The target was putative paraquat-inducible protein A from Sphingomonadaceae, possibly one domain of it.

Target sequence (residues unprefixed): MSFPNETLDAAHRHSANHKAELERSEVCGCFFCEKAFAVKDIAEWVDDESGTALCPRCGVDAVIGSASGFPVADAKFIGAMRERWFN

Starting antibody Fv (heavy chain H:, light chain L:, each numbered sequentially): VH: QVQLQQSGPELEKPGASVKISCKASGYLVPLLMLNWVKQSHGKSLEWIGLILPLVDMTSYNQKFRGKATLTVDKSSSTAYMDLLSLTSEDSAVYFCARGFFKSPKKQYWGSGTPVTVSS VL: DIELTQSPAIMSASPGEKVTMTCSASSSVLLVHWYQQKSGTSPKRWIYDTSNLASGVPGRFSGSGSGNSYSLTISSVEAEDDATYYCQQGRISRPTFGSGTKVEIK

In silico complex, binder last:
Amino acid sequence: MSFPNETLDAAHRHSANHKAELERSEVCGCFFCEKAFAVKDIAEWVDDESGTALCPRCGVDAVIGSASGFPVADAKFIGAMRERWFN
Amino acid sequence: QVQLQQSGPELEKPGASVKISCKASGYLVPLLMLNWVKQSHGKSLEWIGLILPLVDMTSYNQKFRGKATLTVDKSSSTAYMDLLSLTSEDSAVYFCARGFFKSPKKQYWGSGTPVTVSS
Amino acid sequence: DIELTQSPAIMSASPGEKVTMTCSASSSVLLVHWYQQKSGTSPKRWIYDTSNLASGVPGRFSGSGSGNSYSLTISSVEAEDDATYYCQQGRISRPTFGSGTKVEIK
């Protein structure tokens, strides 16, 4: 199953300045290392306008929370995000 | 304040090896992501590779496989790059840099390590 | 790898002039970043995600573009803008940098 580029671009907009959204999220996913975790596991934040998480597993600011409405724990979705944004 | 302190200038003969250090200061956690970049005199920047110490992962530009090796000593918060089998084409300034991929307002570069390979 | 070609390679400008430099990609990319580098120093992130100014960058700088073609504009150059400017594409696995545009202020 593939995802439209428009969907992957929309999801990307939820990967920064997102602290409040992550705090409402049941699960977070990283589209660099493809790991899932809880918001409580996030140890470091970039001090920007609204806070940007660093992935607690790899240290890359590529985190999206489930409160965004995207399937952040779905391996195919996260893999497609990795492919579009890092390869 | 976060700083990346690099080792000083190197002058080497062809065929030698050199080890460049990049020490993070002001960090309480291990180095997260660290990039290495080459700049030959009067030329553009070339990405060499990166290291992610938390997951013990390295990724190299194909052009630098076999030339550069990236390591980290977590106990001293020091990253290293080894350059092997030096030629005059390796003469350049080498930078380490740490930046946030999506949140670029805070990006830190080392001061650079000049390497000169005599002919 | 995606090659980035910057034009012009060298330009001169007088204080107050508007200057525009370009960055052309060999394949379509999603965005570019721009760096300013003064002689003898490290590069500094100047514009990120195509159009956003990094911390401390004066408002006279702007960035634009999409696909294969990107530009950096200085609306009214000042002496402190004398530097080389590089574009960059890619993020973590295969970033590449442009050939550079050297701006000389008369």
């Amino acid at each position: 199953m593939s995802f439209p580029n428009e969907t992957l671009d929309a999801a990307h907009r939820h990967s920064a300045n997102h602290k409040a959204e992550l705090e409402r999220s049941e699960v977070c996913g990283c589209f660099f290392c493809e790991k899932a975790f809880a918001v409580k596991d996030i140890a470091e934040w970039v001090d920007d306008e609204s806070g940007t998480a660093l992935c607690p597993r790899c240290g890359v600011d590529a985190v999206i929370g489930s409160a965004s409405g995207f399937p952040v724990a779905d391996a195919k979705f996260i893999g497609a995000m990795r492919e579009r944004w890092f390869n | 304040q976060v700083q990346l302190q690099q080792s000083g200038p190197e002058l080497e003969k062809p065929g030698a090896s050199v080890k460049i250090s990049c020490k993070a200061s002001g960090y309480l956690v291990p180095l997260l992501m660290l990039n290495w970049v080459k700049q030959s005199h009067g030329k553009s920047l070339e990405w060499i590779g990166l290291i992610l110490p938390l997951v013990d992962m390295t990724s190299y530009n194909q052009k630098f496989r076999g030339k550069a090796t990236l390591t980290v000593d977590k106990s001293s918060s020091t990253a290293y790059m080894d350059l092997l089998s030096l030629t005059s084409e390796d003469s350049a300034v080498y930078f380490c840099a740490r930046g946030f991929f999506k949140s670029p307002k805070k990006q830190y570069w080392g001061s650079g390590t000049p390497v000169t390979v005599s002919s | 790898d995606i090659e980035l070609t910057q034009s012009p390679a060298i330009m001169s400008a007088s204080p107050g002039e508007k200057v525009t430099m370009t960055c052309s990609a060999s394949s379509s990319v999603l965005l570019v970043h721009w760096y300013q580098q003064k002689s003898g120093t490290s590069p500094k992130r100047w514009i990120y995600d195509t159009s956003n100014l990094a911390s401390g960058v004066p408002g006279r700088f702007s960035g634009s573009g999409s696909g294969n073609s990107y530009s950096l504009t200085i609306s009214s150059v000042e002496a402190e803008d004398d530097a080389t400017y590089y574009c960059q594409q890619g993020r973590i696995s295969r970033p590449t940098f442009g050939s550079g545009t050297k701006v000389e202020i008369k």

All structures and changes in binding came from computation, not measurement.

## Variant 1

H:L31T/H:L32S/H:K102F replaced two CDR-H1 leucines that made little or no contact, and a CDR-H3 lysine that hydrogen-bonded to H12 and D61. The set was predicted to boost binding and became the current lead. H:F102 kept the backbone bond to D61 and nestled among H12, F31, A62, W85 and F86, while H:T31 bonded to E44. This aromatic pocket probably suited phenylalanine, although no swap was tested alone.

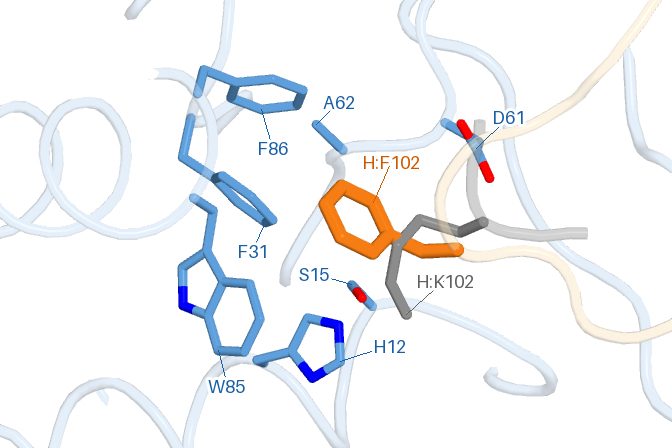
H:K102F among H12, F31, D61, W85 and F86, with the old side chain gray, the new one orange and target residues blue. These views use one predicted model apiece and draw its polar contacts as dashes; the text goes by what most predictions agree on, which may be fewer bonds.

## Variant 2

H:T31V/H:F100M/H:K106S altered residues that contacted, respectively, E44, the V46 and L54 patch, and D47. The swaps were predicted to diminish binding. H:V31 could not bond to E44, H:M100 left the patch, and H:S106 met V46 instead of D47. Neighboring H:F101 also lost its contacts, suggesting a loosened CDR-H3.

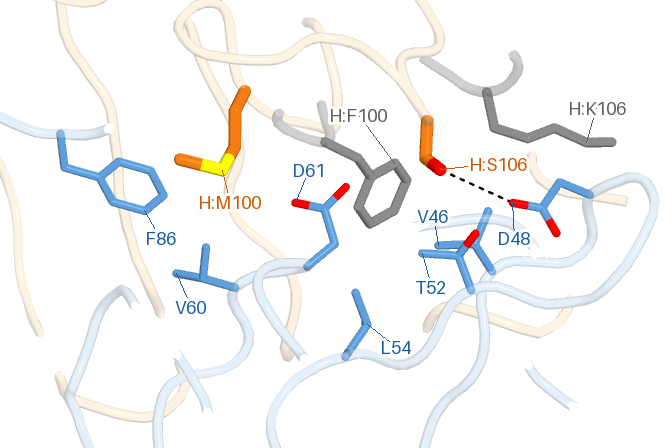
H:F100M/H:K106S near V46, D48, L54 and D61.

## Variant 3

Before H:S103V/L:L31F/L:S93L, H:S103 touched V46 and T52 and bonded to D48 and D61, while the light-chain residues grazed W85 and F86. Predicted to boost binding, this variant became the current lead. H:V103 rested against D48 and T52, keeping its backbone bond to D61, and L:F31 had no stable partner. L:L93 reached F32, so added nonpolar contact may have helped.

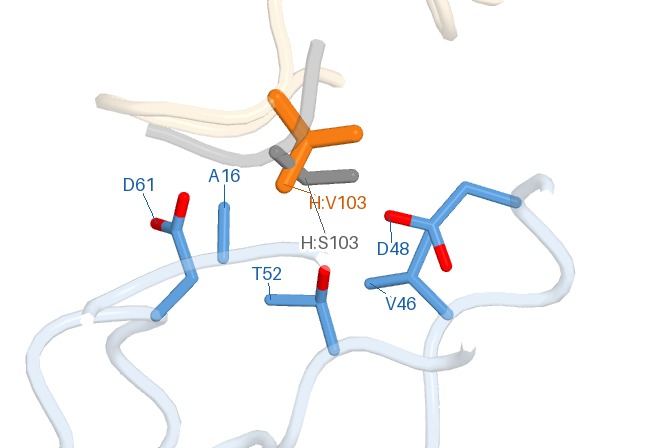
H:S103V beside V46, D48, T52 and D61.

## Variant 4

H:L54I/H:F100L/H:F101V changed a leucine lying on R57 and C58 and two rings covering V46, L54, V60 and F86. The combination was predicted to diminish binding sharply. Contacts with R57, L54 and V60 disappeared at these positions, suggesting that the replacements covered the surface less fully.

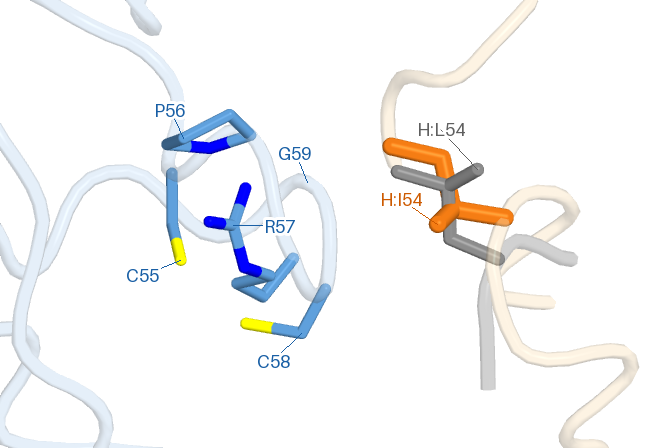
H:L54I beside P56, R57 and C58.

## Variant 5

H:L54R/H:K106H replaced the same CDR-H2 leucine and a lysine contacting V46, D47 and D48. The pair was predicted to boost binding and was carried forward. H:R54 hydrogen-bonded to the P56 backbone, and H:K105 took over D47 and D48 as H:H106 withdrew. Arginine's reach to a backbone carbonyl may have offset the loss of the salt bridge between H:R98 and E44.

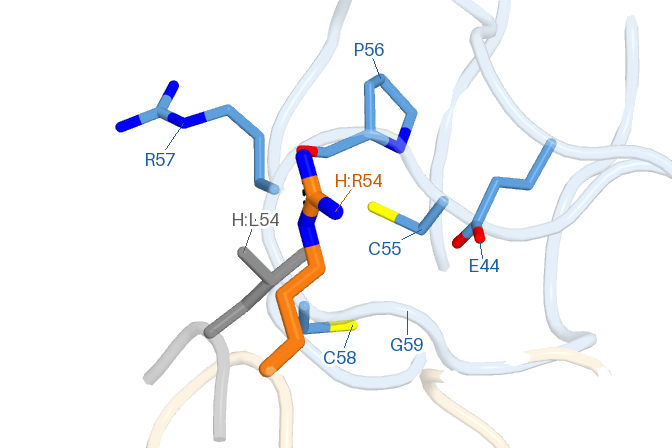
H:L54R near P56, C58 and G59.

## Variant 6

H:F101W/H:H106R/L:R91N changed the ring on V60 and F86, a histidine skimming V46 and D47, and an arginine bonded to the N87 backbone. Predicted binding diminished greatly. H:W101 added F32 and H:R106 bonded to D47, but L:N91 and H:K105 lost their partners. Those losses, or tryptophan's bulk, may have outweighed the gains.

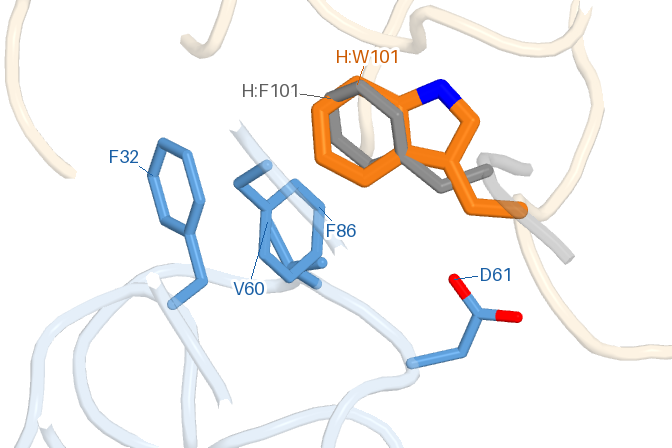
H:F101W among F32, V60, D61 and F86.

## Variant 7

H:R54W/L:L30F/L:R91Y put aromatics in place of the arginines bonded to P56 and N87 and a leucine on R84 and W85. This was predicted to diminish binding strongly. L:F30 kept the leucine's partners, but the other rings made only glancing contact. Losing both arginine hydrogen bonds was a plausible cause.

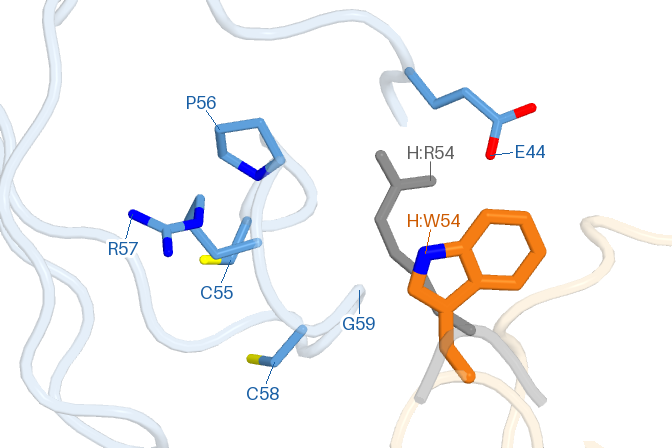
H:R54W near P56, R57 and C58.

## Variant 8

H:L52F/H:F101L/L:L93Y involved three residues sharing the hydrophobic surface of F32, V60 and F86. Binding was predicted to diminish markedly. H:F52 gained no partners, H:L101 lost V60, and L:Y93 moved from F32 to F86. Shape apparently mattered here as well as hydrophobicity.

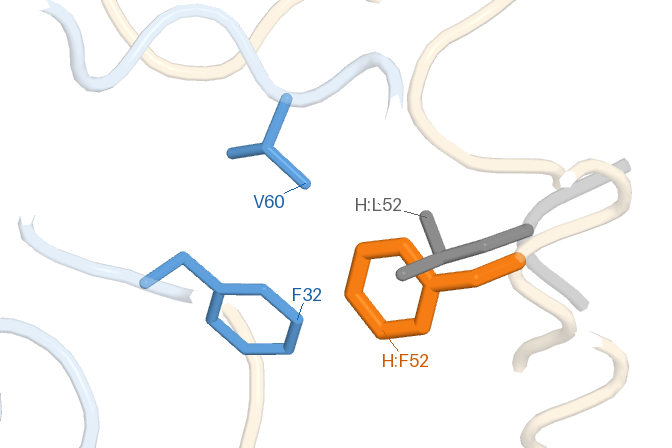
H:L52F beside F32 and V60.

## Variant 9

H:F100L/H:V103F/L:R91T changed the ring on V46, L54 and D61, the valine on T52 and D61, and the arginine on N87. The swaps were predicted to diminish binding severely. No reliable binding arrangement emerged, so contacts could not explain the result.

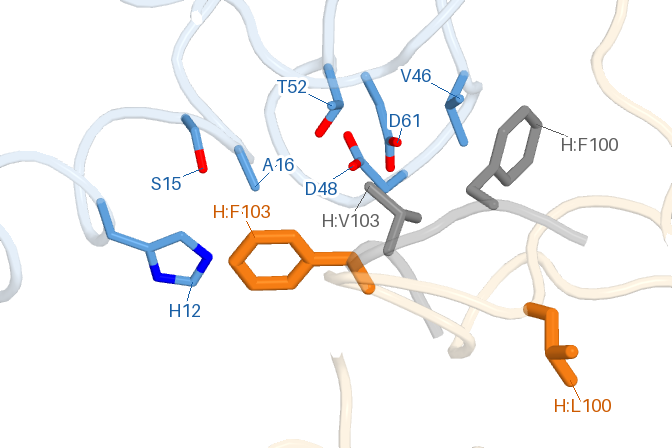
H:F100L/H:V103F with V46, D48, T52 and D61.

## Variant 10

H:L52I/H:V55I/H:M57E altered CDR-H2 where it lay on F32, C58 and V60. The variant was predicted to boost binding and became the current lead. All three positions kept their partners. Elsewhere, H:T31 lost its bond to E44, while H:S32 gained bonds to the G59 and D61 backbones and the D61 side chain. The benefit may therefore have come indirectly, through a reseated CDR-H1.

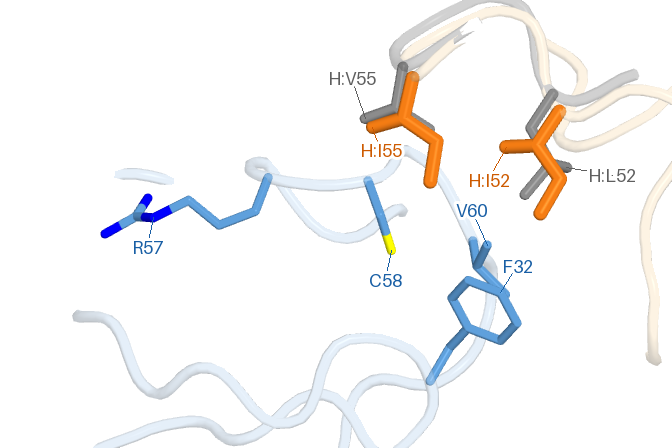
H:L52I/H:V55I against F32, C58 and V60.

## Variant 11

H:S32H/H:F100K replaced that hydrogen-bonding serine and the ring on V46, L54 and D61. Together they were predicted to diminish binding greatly. The antibody shifted, with H:H32 turning to E44 and L54 and H:K100 holding only D61. Histidine was probably too large for the serine's niche, and lysine poorly suited to the nonpolar patch.

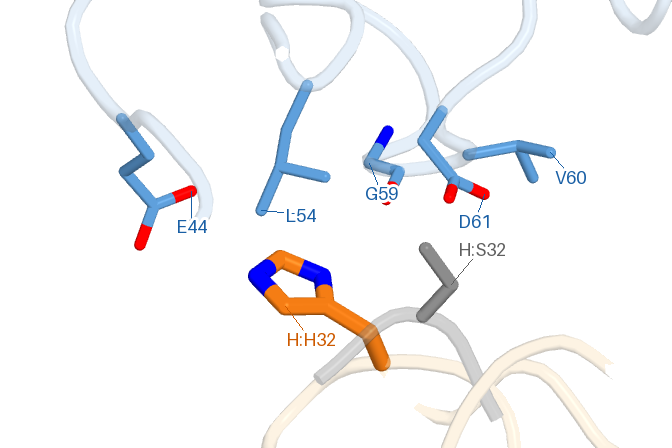
H:S32H near E44, L54, G59 and D61.

## Variant 12

H:I55V/H:F100Y trimmed the residue on C58 and added a hydroxyl to the ring on V46, L54 and D61. Predicted binding was essentially unchanged, and the current lead stayed. Both positions kept their contacts, suggesting that either ring could cover the patch.

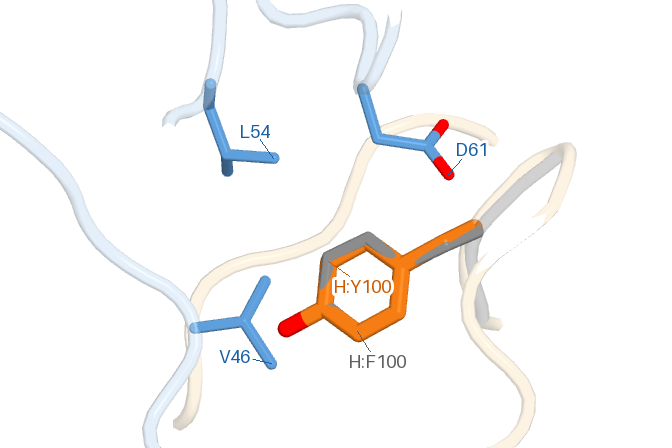
H:F100Y against V46, L54 and D61.

## Variant 13

H:I55F/L:I92M/L:L93I exchanged aliphatic residues touching C58, F86 and F32. The set was predicted to diminish binding steeply. The antibody could not be placed with confidence, leaving the cause unresolved.

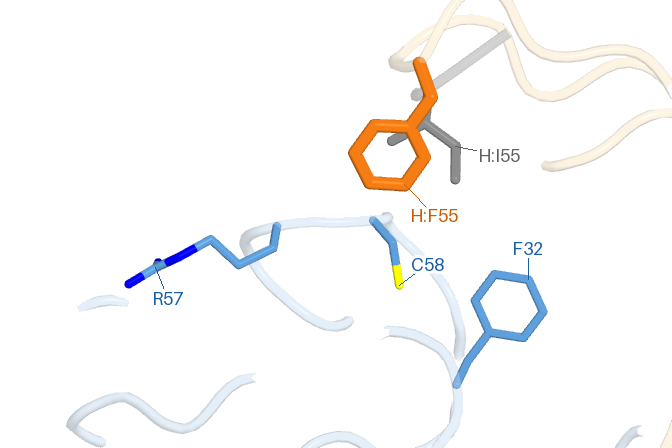
H:I55F near F32, R57 and C58, overlaid on the current lead's pose.

## Variant 14

H:S32N/H:I55L/H:F101I changed the serine bonded to G59 and D61, the isoleucine on C58, and the ring on V60 and F86. Binding was predicted to diminish substantially. H:I101 retained the ring's partners and H:L55 added F32, but H:N32 merely rested on G59. The missing serine bonds likely contributed, as may contacts lost by H:I52 and H:E57.

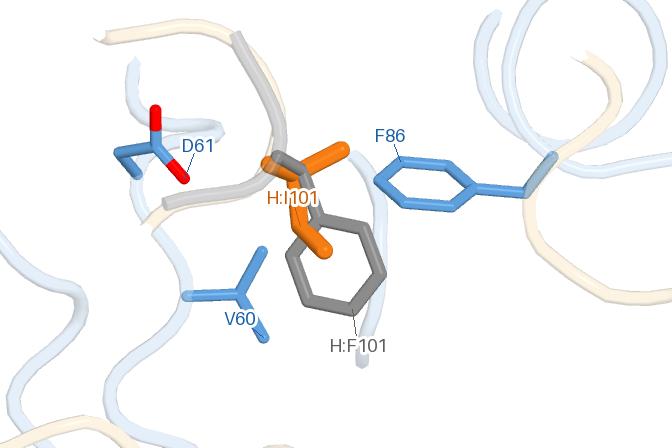
H:F101I beside V60, D61 and F86.

## Variant 15

H:F102W/H:V103Y enlarged the ring in the aromatic pocket and the valine on T52 and D61. The pair was predicted to diminish binding sharply. H:W102 kept only H12 and W85, and H:Y103 moved to A16. The antibody shifted, and both positions lost their bonds to D61, as did H:S32, consistent with overcrowding.

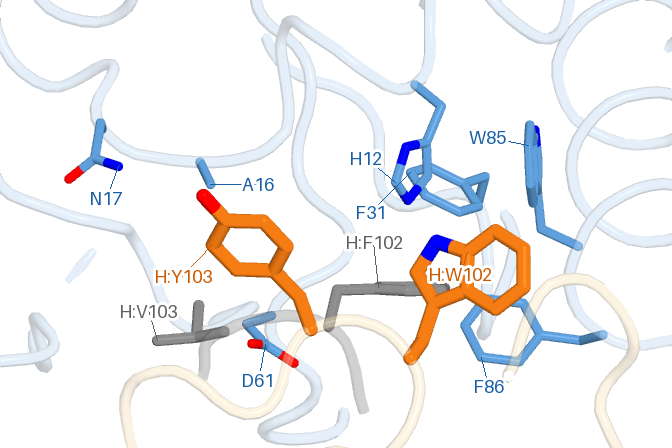
H:F102W/H:V103Y near H12, A16, D61 and W85.

## Variant 16

H:P30T/H:V103S replaced a proline that brushed E44, W45 and L54 and reverted the valine on T52 and D61. This was predicted to diminish binding greatly. H:S103 regained its bond to D48 and H:T30 grazed G59, but H:S32 lost its hydrogen bonds. Proline may have braced CDR-H1, although the two swaps were not separated.

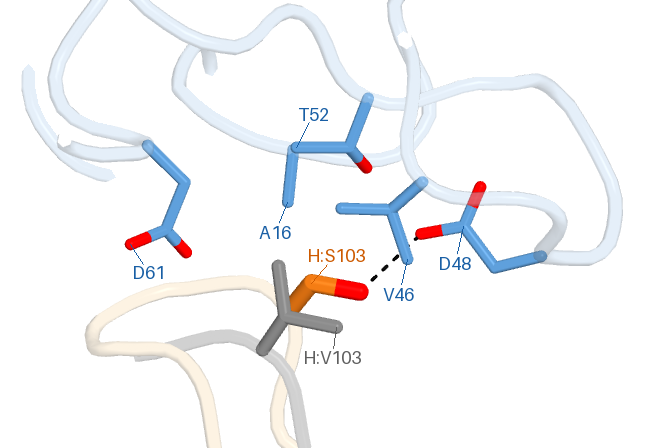
H:V103S beside V46, D48, T52 and D61.

## Final design and target preferences

Variant 10 was the best design, combining H:L31T/H:L32S/H:L52I/H:L54R/H:V55I/H:M57E/H:K102F/H:S103V/H:K106H with L:L31F/L:S93L. Together these swaps were predicted to boost binding greatly over the start, and the interface was modelled with confidence.

Final sequence: VH: QVQLQQSGPELEKPGASVKISCKASGYLVPTSMLNWVKQSHGKSLEWIGLIIPRIDETSYNQKFRGKATLTVDKSSSTAYMDLLSLTSEDSAVYFCARGFFFVPKHQYWGSGTPVTVSS VL: DIELTQSPAIMSASPGEKVTMTCSASSSVLFVHWYQQKSGTSPKRWIYDTSNLASGVPGRFSGSGSGNSYSLTISSVEAEDDATYYCQQGRILRPTFGSGTKVEIK

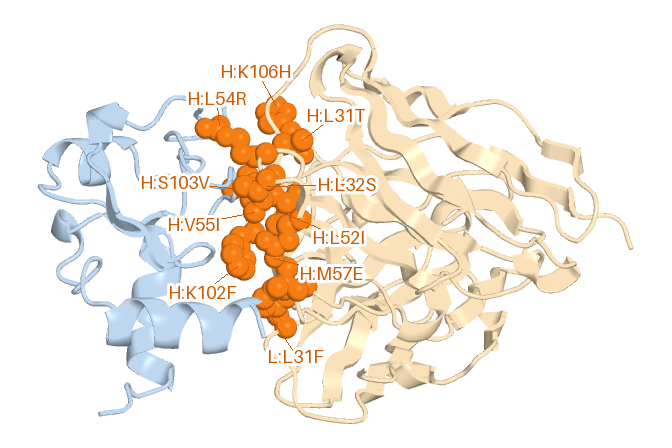
The final complex, with the target pale blue, the binder pale orange and side chains that differ from the start as orange spheres.

The predictions favored a hydrophobic CDR-H3 whose backbone hydrogen-bonded to D61 from H:101 through H:103. The preferred side chains were phenylalanine or tyrosine at H:100 over V46 and L54, phenylalanine at H:101 on V60 and F86, phenylalanine at H:102 among H12, F31, W85 and F86, and a compact valine at H:103.

Around this core, they favored aliphatic residues at H:52, H:55, L:92 and L:93 against F32, C58, V60 and F86. The favored polar anchors were a small serine at H:32 for G59 and D61, and arginines at H:54 and L:91 reaching the P56 and N87 backbones.

The predictions argued against nonaromatic residues at H:100 or H:101, tryptophan at H:101 or H:102, bulk at H:32 or H:103, added rings at H:52 or H:55, and removing H:P30 or either anchoring arginine. Because every variant combined swaps, these single-position preferences remained inferences.